The target is an archaeal DUF1858 domain-containing protein: MITKESIIGDVLKKYPDSAEVMFKHGLHCIGCRVSAYESIENGCKVHGMDEKQVDALVKEINKSIRA

The starting binder is an antibody Fv: VH: QVQLVQSGAEVKKPGSSVKVSCKASGGTSNLYYIGWVRQAPGQGLEWVGSVFVLFSYANYARKFQGRVTITADKSSNIAYMELTSLRFEDTAVYYCAREGFDRPPPSSRKTYELEYVWGQGTTVTVSS VL: QSALTQPPSASGSPGQSVTISCTGTYNDVGDYNYVSWYQQHAGKVPKLMIFEVNRRASGVPDRFSGSKSGNTASLTVSGLQAEDEADYYCSSIVVKSYLEVFGGGTKLTVL

This is the structural model for those sequences.
């Protein structure tokens, strides 16, 4: 179960297909020096996403993991 | 382990174009960027641009916008940097560098580190 | 785009500590931007030493450390060794624009 506190690098290592979901939501720094140790919440914040956008991204990532 | 091998040296005339290739081998993932950094003789490092290989998403330094195109072929693991309307000041060594993750072994609980690897460089000389 | 400012040179004797500064603006160092440090020996390709301000790349000795305060990032090399003689470049990844900006470089001499 992925939360907004999950580390982007860890999520990508465990669930690489989530990269497409992150990219579609505007989290474009995936797989770089910026995302390795950054939480989903903080990564989204620096890209100007609000709390509702972060929640939507987390929900979609979890949906893609369960599929 | 990832290795990057770049195309050979080029000698070009002003106003022409150059296309440098960068082939990645030894990796297990297409979740990576290829960045392009140049170094003019006796000068420092200068970022040209990068591409996220999976989606061919490229960004360019403002200085090169309109003259550079960076592309990637994820099926061959080759990235390209094309620079047009060459000038004498474009004479430099052009490096590619890869940053990204490879998939951890299924039985491993280890978090592997960010891998960051440089190509050997491609010398581009612009002279009349 | 602004270049990051580094001193052109730095020096120290073996066993000493040396700090190299990297100064930008709020928009390229101070805000949520990520600073990296590269080492380049003469005639060699660069090597990533530090990323995310203070994280050591794989295989980098713990005598290399990084920090940031305001619009200035710093690389500290403690326990200076002859092999540390090289050029050092900082960079910042300007996250909002997905750009990387380099400093002018610092030549570190080990006396």
């Amino acid at each position: 179960m992925i939360t907004k506190e999950s580390i982007i690098g860890d999520v990508l290592k465990k669930y690489p297909d989530s990269a497409e979901v992150m990219f579609k939501h505007g989290l474009h720094c995936i797989g770089c020096r910026v995302s390795a140790y950054e939480s989903i919440e903080n990564g989204c914040k620096v890209h100007g996403m609000d709390e509702k956008q972060v929640d939507a991204l987390v929900k979609e990532i979890n949906k893609s993991i369960r599929a | 382990q990832v290795q990057l091998v770049q195309s050979g040296a080029e000698v070009k005339k002003p106003g022409s174009s150059v296309k440098v290739s960068c082939k990645a081998s030894g990796g297990t993932s297409n979740l990576y960027y290829i960045g392009w950094v140049r170094q003019a003789p006796g000068q420092g490092l200068e970022w040209v641009g990068s591409v996220f290989v999976l989606f061919s998403y490229a960004n360019y330094a403002r200085k090169f916008q309109g003259r550079v195109t960076i592309t990637a072929d994820k099926s061959s693991n080759i990235a390209y940097m094309e620079l047009t309307s060459l000038r004498f000041e474009d004479t430099a060594v052009y490096y590619c560098a890869r940053e990204g993750f490879d998939r951890p072994p299924p039985s491993s609980r280890k978090t592997y580190e960010l891998e960051y690897v440089w190509g050997q460089g491609t010398t581009v000389t612009v002279s009349s | 785009q602004s270049a990051l400012t580094q001193p052109p040179s730095a020096s120290g004797s073996p066993g000493q500590s040396v700090t190299i500064s990297c100064t930008g603006t709020y928009n390229d160092v101070g805000d949520y931007n990520y600073v990296s440090w590269y080492q380049q020996h003469a005639g060699k390709v660069p090597k990533l030493m530090i990323f995310e301000v203070n994280r050591r790349a794989s295989g980098v000795p713990d005598r290399f450390s990084g920090s940031k305060s305001g619009n200035t990032a710093s690389l500290t090399v403690s326990g200076l060794q002859a092999e540390d003689e090289a050029d050092y470049y900082c960079s910042s990844i300007v996250v909002k624009s997905y750009l990387e900006v380099f400093g002018g470089g610092t030549k570190l001499t080990v006396l």

The site centres on the target's loop from H28 to E38, flanked by helical residues such as K13, F23 and V46. Binder residues are marked HC (heavy chain) or LC (light chain) and numbered sequentially along each chain; unmarked residues are the target's. All structures and effects on binding here are computed estimates, not measurements.

Is the variant with HC Y57→Q, HC F101→Y and LC S36→A predicted to be a stronger binder than the starting design? HC Y57 rests against F23 and H28, HC F101 touches G9, and LC S36 hydrogen-bonds to R33.

No, it is predicted to be much weaker, and the start remains the running best. The variant cannot be placed reliably on the target. Losing an aromatic ring and the serine hydroxyl could both matter, but their effects cannot be separated.

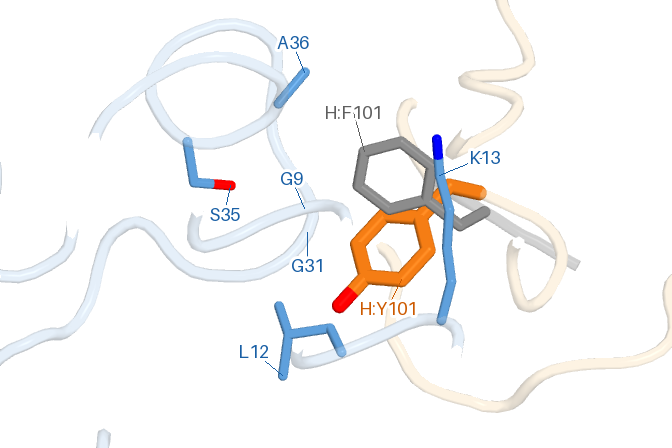
HC F101→Y is overlaid on the earlier pose near G9, K13 and G31, with the old side chain gray, the new one orange and target residues blue. Dashes in these pictures mark polar contacts in a single prediction; only those that persist from model to model count as bonds in the text.

Does LC E52→Y, which replaces a glutamate lying against Y37, improve binding over the running best?

Yes, predicted binding improves, and the substitution is kept. The tyrosine contacts V34, Y37 and E38 and hydrogen-bonds to E38, while LC Y34 gains contacts and LC I93 loses some. A neutral hydrogen-bond donor probably suits the acidic E38 better than another carboxylate does.

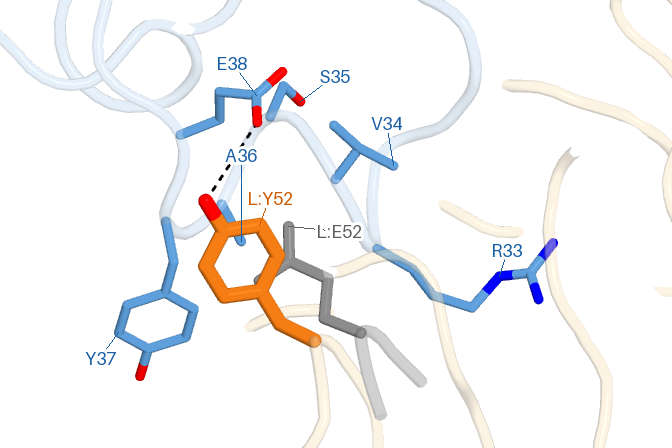
LC E52→Y is shown beside V34, Y37 and E38.

Is HC Y33→W with LC K96→R bad news for binding? HC Y33 lies along C29 to C32 and hydrogen-bonds to the backbone of C29, I30 and G31; LC K96 has no consistent contact.

No, the prediction is neither good nor bad, and the pair is not kept. The tryptophan retains just the backbone bond to I30, and the arginine grazes V46 and G48. A new hydrogen bond from HC Y57 to H28 may help offset what is lost.

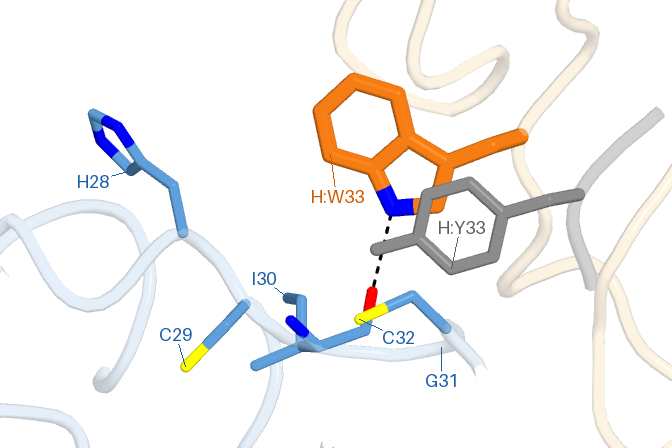
HC Y33→W is shown against the loop from H28 to C32.

Do HC Y33→R and LC Y52→E leave binding intact? The first tyrosine holds the stretch from C29 to C32, and the second touches V34, Y37 and E38.

No, they severely impair modelled binding and are dropped. The arginine touches C32 but brings its positive charge near the target's R33, while the glutamate contacts only Y37. Charge repulsion probably adds to the cost of undoing the earlier gain.

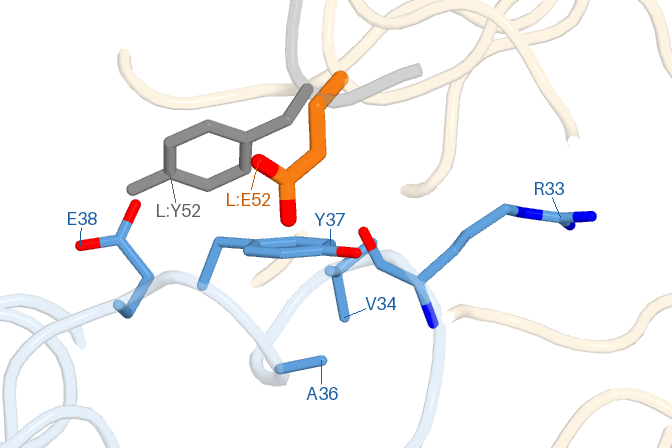
LC Y52→E is shown near V34, Y37 and E38.

What's the binding outcome of HC Y112→W, where the tyrosine leans on K13?

No meaningful shift is predicted, so the tyrosine stays. The tryptophan still meets K13 and adds packing and a hydrogen bond with D10. Extra contacts on this flank of the site may simply be worth little.

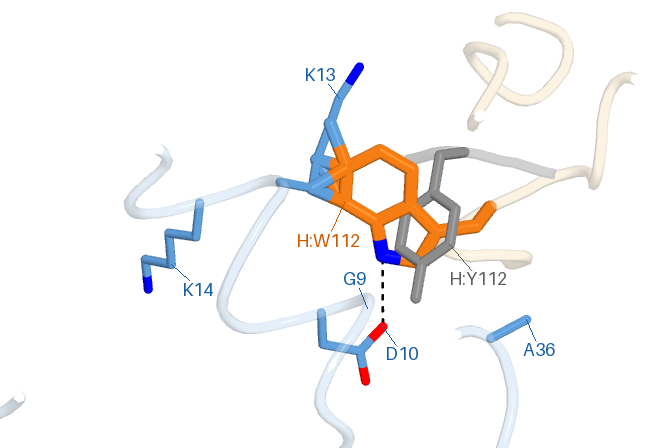
HC Y112→W is shown near D10 and K13.

How do HC Y33→W, HC F52→L and LC Y52→E together affect the binder? In the running best, HC Y33 holds C29 to C32, HC F52 has no lasting contact, and LC Y52 meets V34, Y37 and E38.

This variant is predicted to outperform the running best, and all three substitutions are carried forward. The tryptophan bonds to the I30 backbone and touches C32, the leucine reaches F23, and HC L31 shifts from P16 to A19, I30 and G31. The glutamate sits near the like charge of E38, so the gain probably comes from the HC pair. The smaller leucine may make room for the bulky tryptophan, though this step isolates neither.

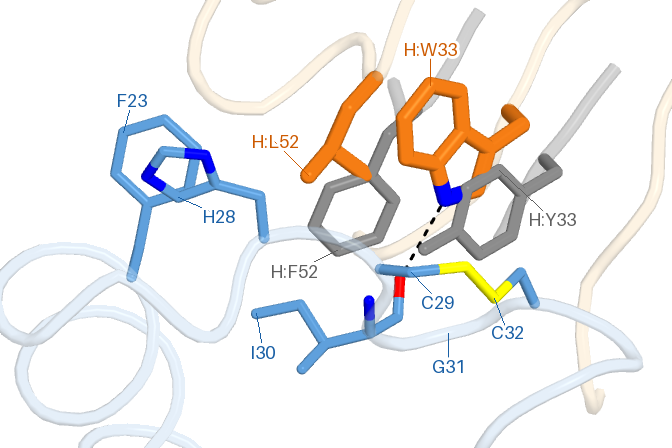
HC Y33→W and HC F52→L are shown with F23, I30 and C32.

Is the LC I93→L variant, which changes a residue touching R33 and V34, a stronger binder than the running best?

No, it is predicted to be equivalent, and the isoleucine stays. The leucine keeps V34 but loses R33, suggesting that this particular contact with R33 contributes little.

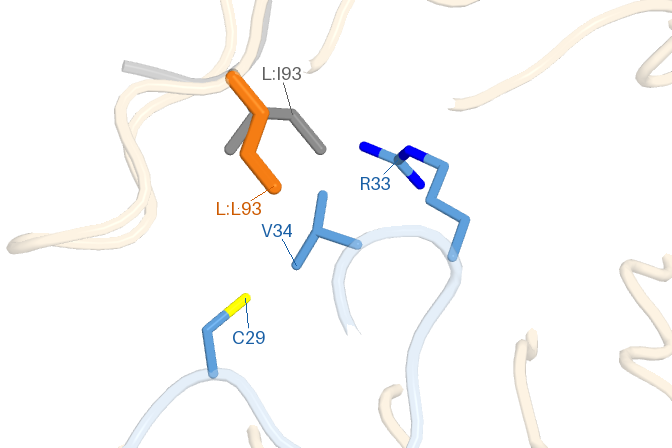
LC I93→L is shown near C29, R33 and V34.

Does HC W33→H improve binding, given that the tryptophan bonds to the I30 backbone and rests on C32?

No, predicted binding declines sharply, and the tryptophan is retained. Histidine makes the same contacts, and the only loss elsewhere is between HC L31 and A19, so the contacts hardly explain the size of the drop. The larger ring may help support the surrounding binder loops.

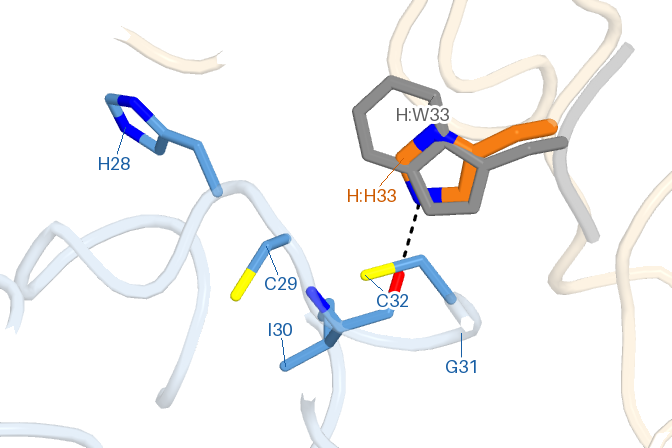
HC W33→H is shown beside I30, G31 and C32.

Would HC Y57→S, HC F101→Y and LC S36→G be bad news for binding? HC Y57 touches F23 and bonds to H28, HC F101 now meets G31, C32, A36 and Y37, and LC S36 bonds to R33.

Yes, the prediction is very bad news, and none is kept. No dependable pose emerges, so the new contacts are unknown. The same positions change in the first step, suggesting that at least one of the original side chains matters.

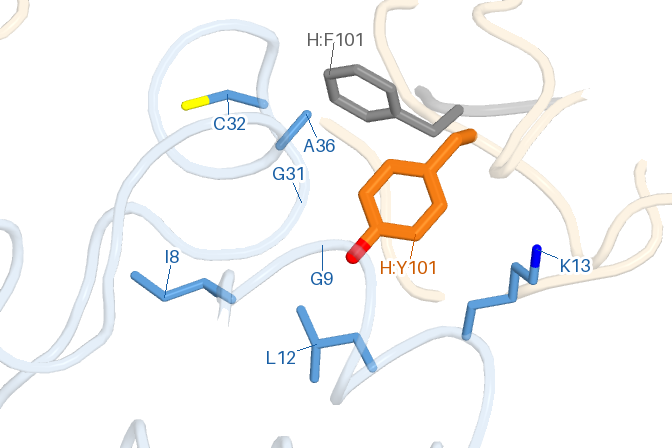
HC F101→Y is shown among G9, L12, G31, C32 and A36.

Does HC K110→D leave binding intact, when the lysine hydrogen-bonds to K13 through its own backbone?

Yes, computed binding is essentially untouched, and the running best stands. The aspartate keeps the backbone bond and touches D10 despite their shared charge. The charge reversal may be tolerated because that bond needs no particular side chain.

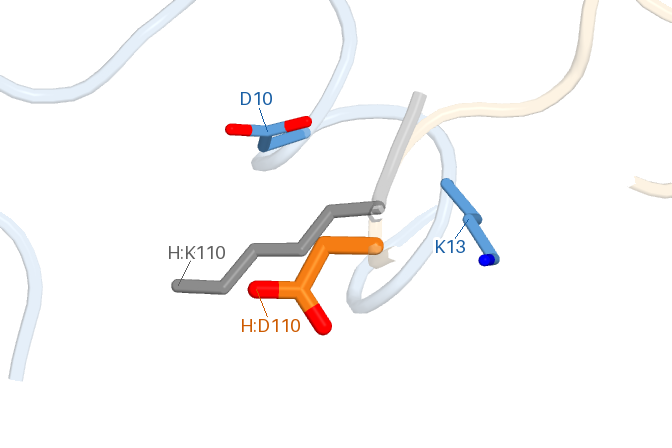
HC K110→D is shown with D10 and K13.

What's the binding outcome of HC F55→Q, LC Y34→I and LC S91→L? HC F55 covers A19, E20 and F23, LC Y34 touches V34 and bonds to E38, and LC S91 just reaches R33.

A large reduction is predicted, and the set is discarded. The variant has no trustworthy placement on the target. Removing the aromatic rings or crowding R33 with leucine could each be responsible.

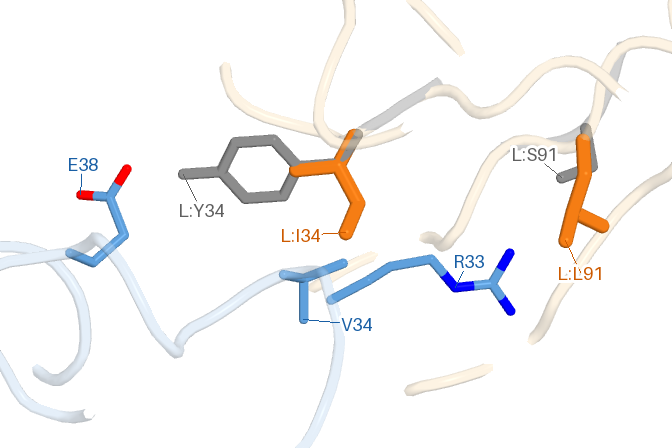
LC Y34→I and LC S91→L are overlaid on the earlier pose near R33, V34 and E38.

How does LC E52→Y with LC K96→R compare with the running best? The glutamate sits close to the acidic E38, and the lysine brushes V46.

It is expected to outperform the running best, and both substitutions are kept. The tyrosine lies against Y37 and hydrogen-bonds to E38, while the arginine only skims V46 and G48. The tyrosine is the likelier contributor, since it relieves a like-charge pairing and helps by itself in the second step.

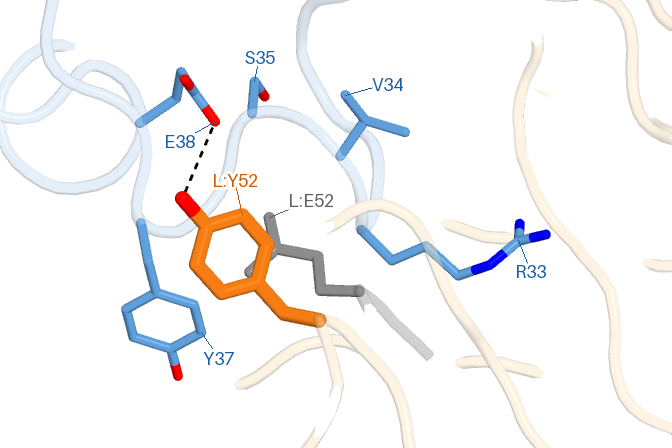
LC E52→Y is shown with V34, Y37 and E38.

Are HC Y112→D, LC R55→I and LC R96→Y bad news for binding? HC Y112 touches K13, LC R55 lies against Y37, and LC R96 grazes V46 and G48.

No, they are predicted to be neither good nor bad, and they are not adopted. The aspartate makes no stable contact, the isoleucine still meets Y37, and the tyrosine brushes V46. These positions appear tolerant, although opposing effects could be cancelling.

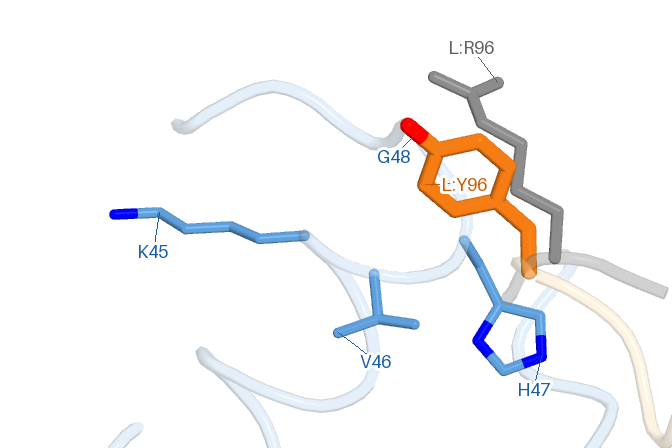
LC R96→Y is shown beside the stretch from K45 to G48.

Is the HC L52→V variant, which shortens a side chain touching F23 and I30, a stronger binder than the running best?

No, it is predicted to be far weaker, so the leucine stays. Valine scarcely reaches F23 and loses I30. It is probably too short to fill this hydrophobic space, and contacts gained by HC E99 and LC V95 do not compensate.

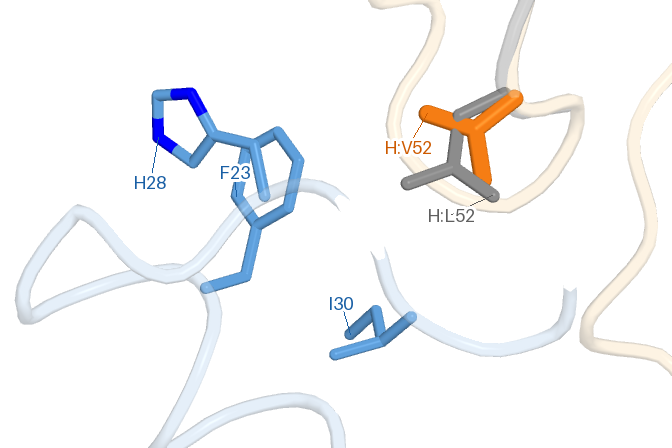
HC L52→V is shown near F23, H28 and I30.

Does the version with HC L31→N, HC F101→Y and LC Y32→F have improved binding? HC L31 nestles among L12, A19, I30 and G31, HC F101 touches G31 and A36, and LC Y32 meets V46.

No, modelled binding declines steeply, and the running best is unchanged. The asparagine makes only glancing contact with the leucine's partners, and LC F32 loses V46. HC Y101 gains hydrogen bonds to C32, S35 and A36, but lost nonpolar packing may outweigh them, or the added hydroxyl may carry its own cost.

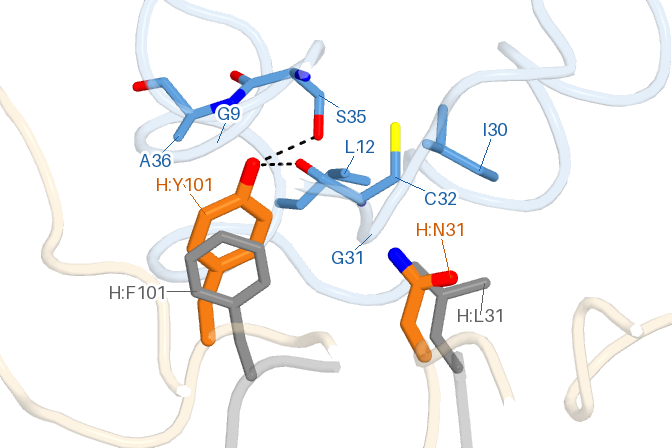
HC F101→Y and HC L31→N are shown with L12, I30, G31, S35 and A36.

Is HC L52→F with HC Y57→N bad news for binding? The leucine touches F23 and I30, and the tyrosine lies against F23 and H28, hydrogen-bonding to the latter.

Yes, it is predicted to be very bad news, and both are dropped. The phenylalanine keeps the leucine's partners, but the asparagine loses H28, and HC L31 moves from L12, I30 and G31 back to P16. Either the lost hold on H28 or a rearrangement around the larger ring could explain the decline.

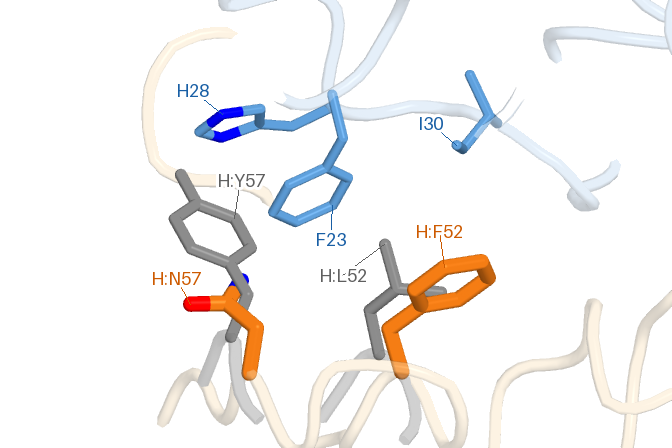
HC L52→F and HC Y57→N are shown with F23, H28 and I30.

Do HC Y116→G, LC Y52→R and LC R55→S leave binding intact? HC Y116 flanks R33, both LC residues touch Y37, and LC Y52 also bonds to E38.

No, they greatly impair predicted binding and are not kept. The new arginine retains Y37 and forms a salt bridge with E38, but the glycine and serine lose steady contact with the target. The salt bridge apparently cannot make up for the packing removed around R33 and Y37, and glycine may also loosen its loop.

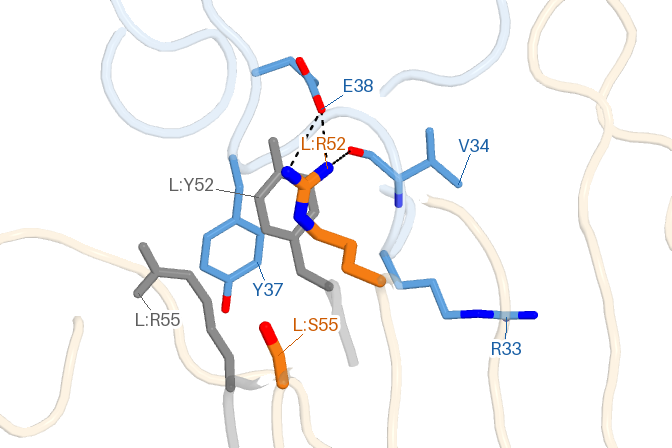
LC Y52→R and LC R55→S are shown near R33, Y37 and E38.

Which design is best overall? It carries HC Y33→W, HC F52→L, LC E52→Y and LC K96→R, and is predicted to bind far better than the start: VH: QVQLVQSGAEVKKPGSSVKVSCKASGGTSNLYWIGWVRQAPGQGLEWVGSVLVLFSYANYARKFQGRVTITADKSSNIAYMELTSLRFEDTAVYYCAREGFDRPPPSSRKTYELEYVWGQGTTVTVSS VL: QSALTQPPSASGSPGQSVTISCTGTYNDVGDYNYVSWYQQHAGKVPKLMIFYVNRRASGVPDRFSGSKSGNTASLTVSGLQAEDEADYYCSSIVVRSYLEVFGGGTKLTVL

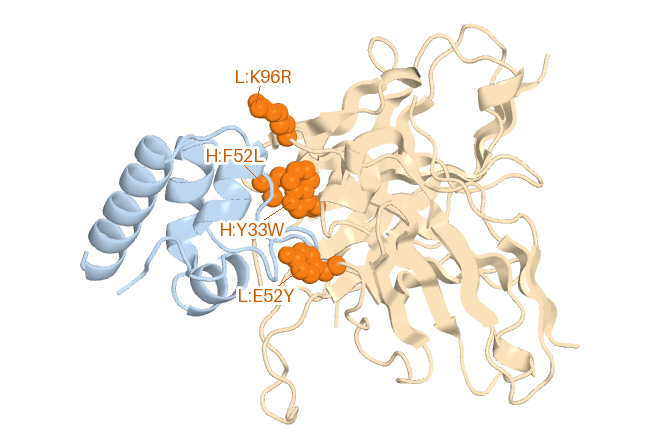
The final complex is shown with the target pale blue, the binder pale orange and the side chains that differ from the start as orange spheres.

What does this target want from a binder?

The predictions favor close, largely nonpolar packing around F23 and the stretch from I30 to C32. Tryptophan at HC 33 works well together with leucine at HC 52, supported by HC L31, HC F55 and HC Y57, which also bonds to H28. Beside Y37 and E38, they favor tyrosine at LC 52, offering both a ring and a hydrogen-bond donor. The best model encloses R33 with salt bridges from HC E99 and LC E100, hydrogen bonds from LC S36 and LC Y38, and packing from residues including HC Y116, though no step tests these individually.

The clearest things to avoid are histidine at HC 33 and valine at HC 52. Combined substitutions also argue, less directly, against positive charge at HC 33 and against smaller or more polar residues at HC 31, HC 55, HC 57 and HC 116. The changes tried at HC 110, HC 112 and LC 93 make little predicted difference, and LC 96 appears similarly tolerant. Added hydrogen bonds or salt bridges bring no predicted gain when central packing is given up alongside them.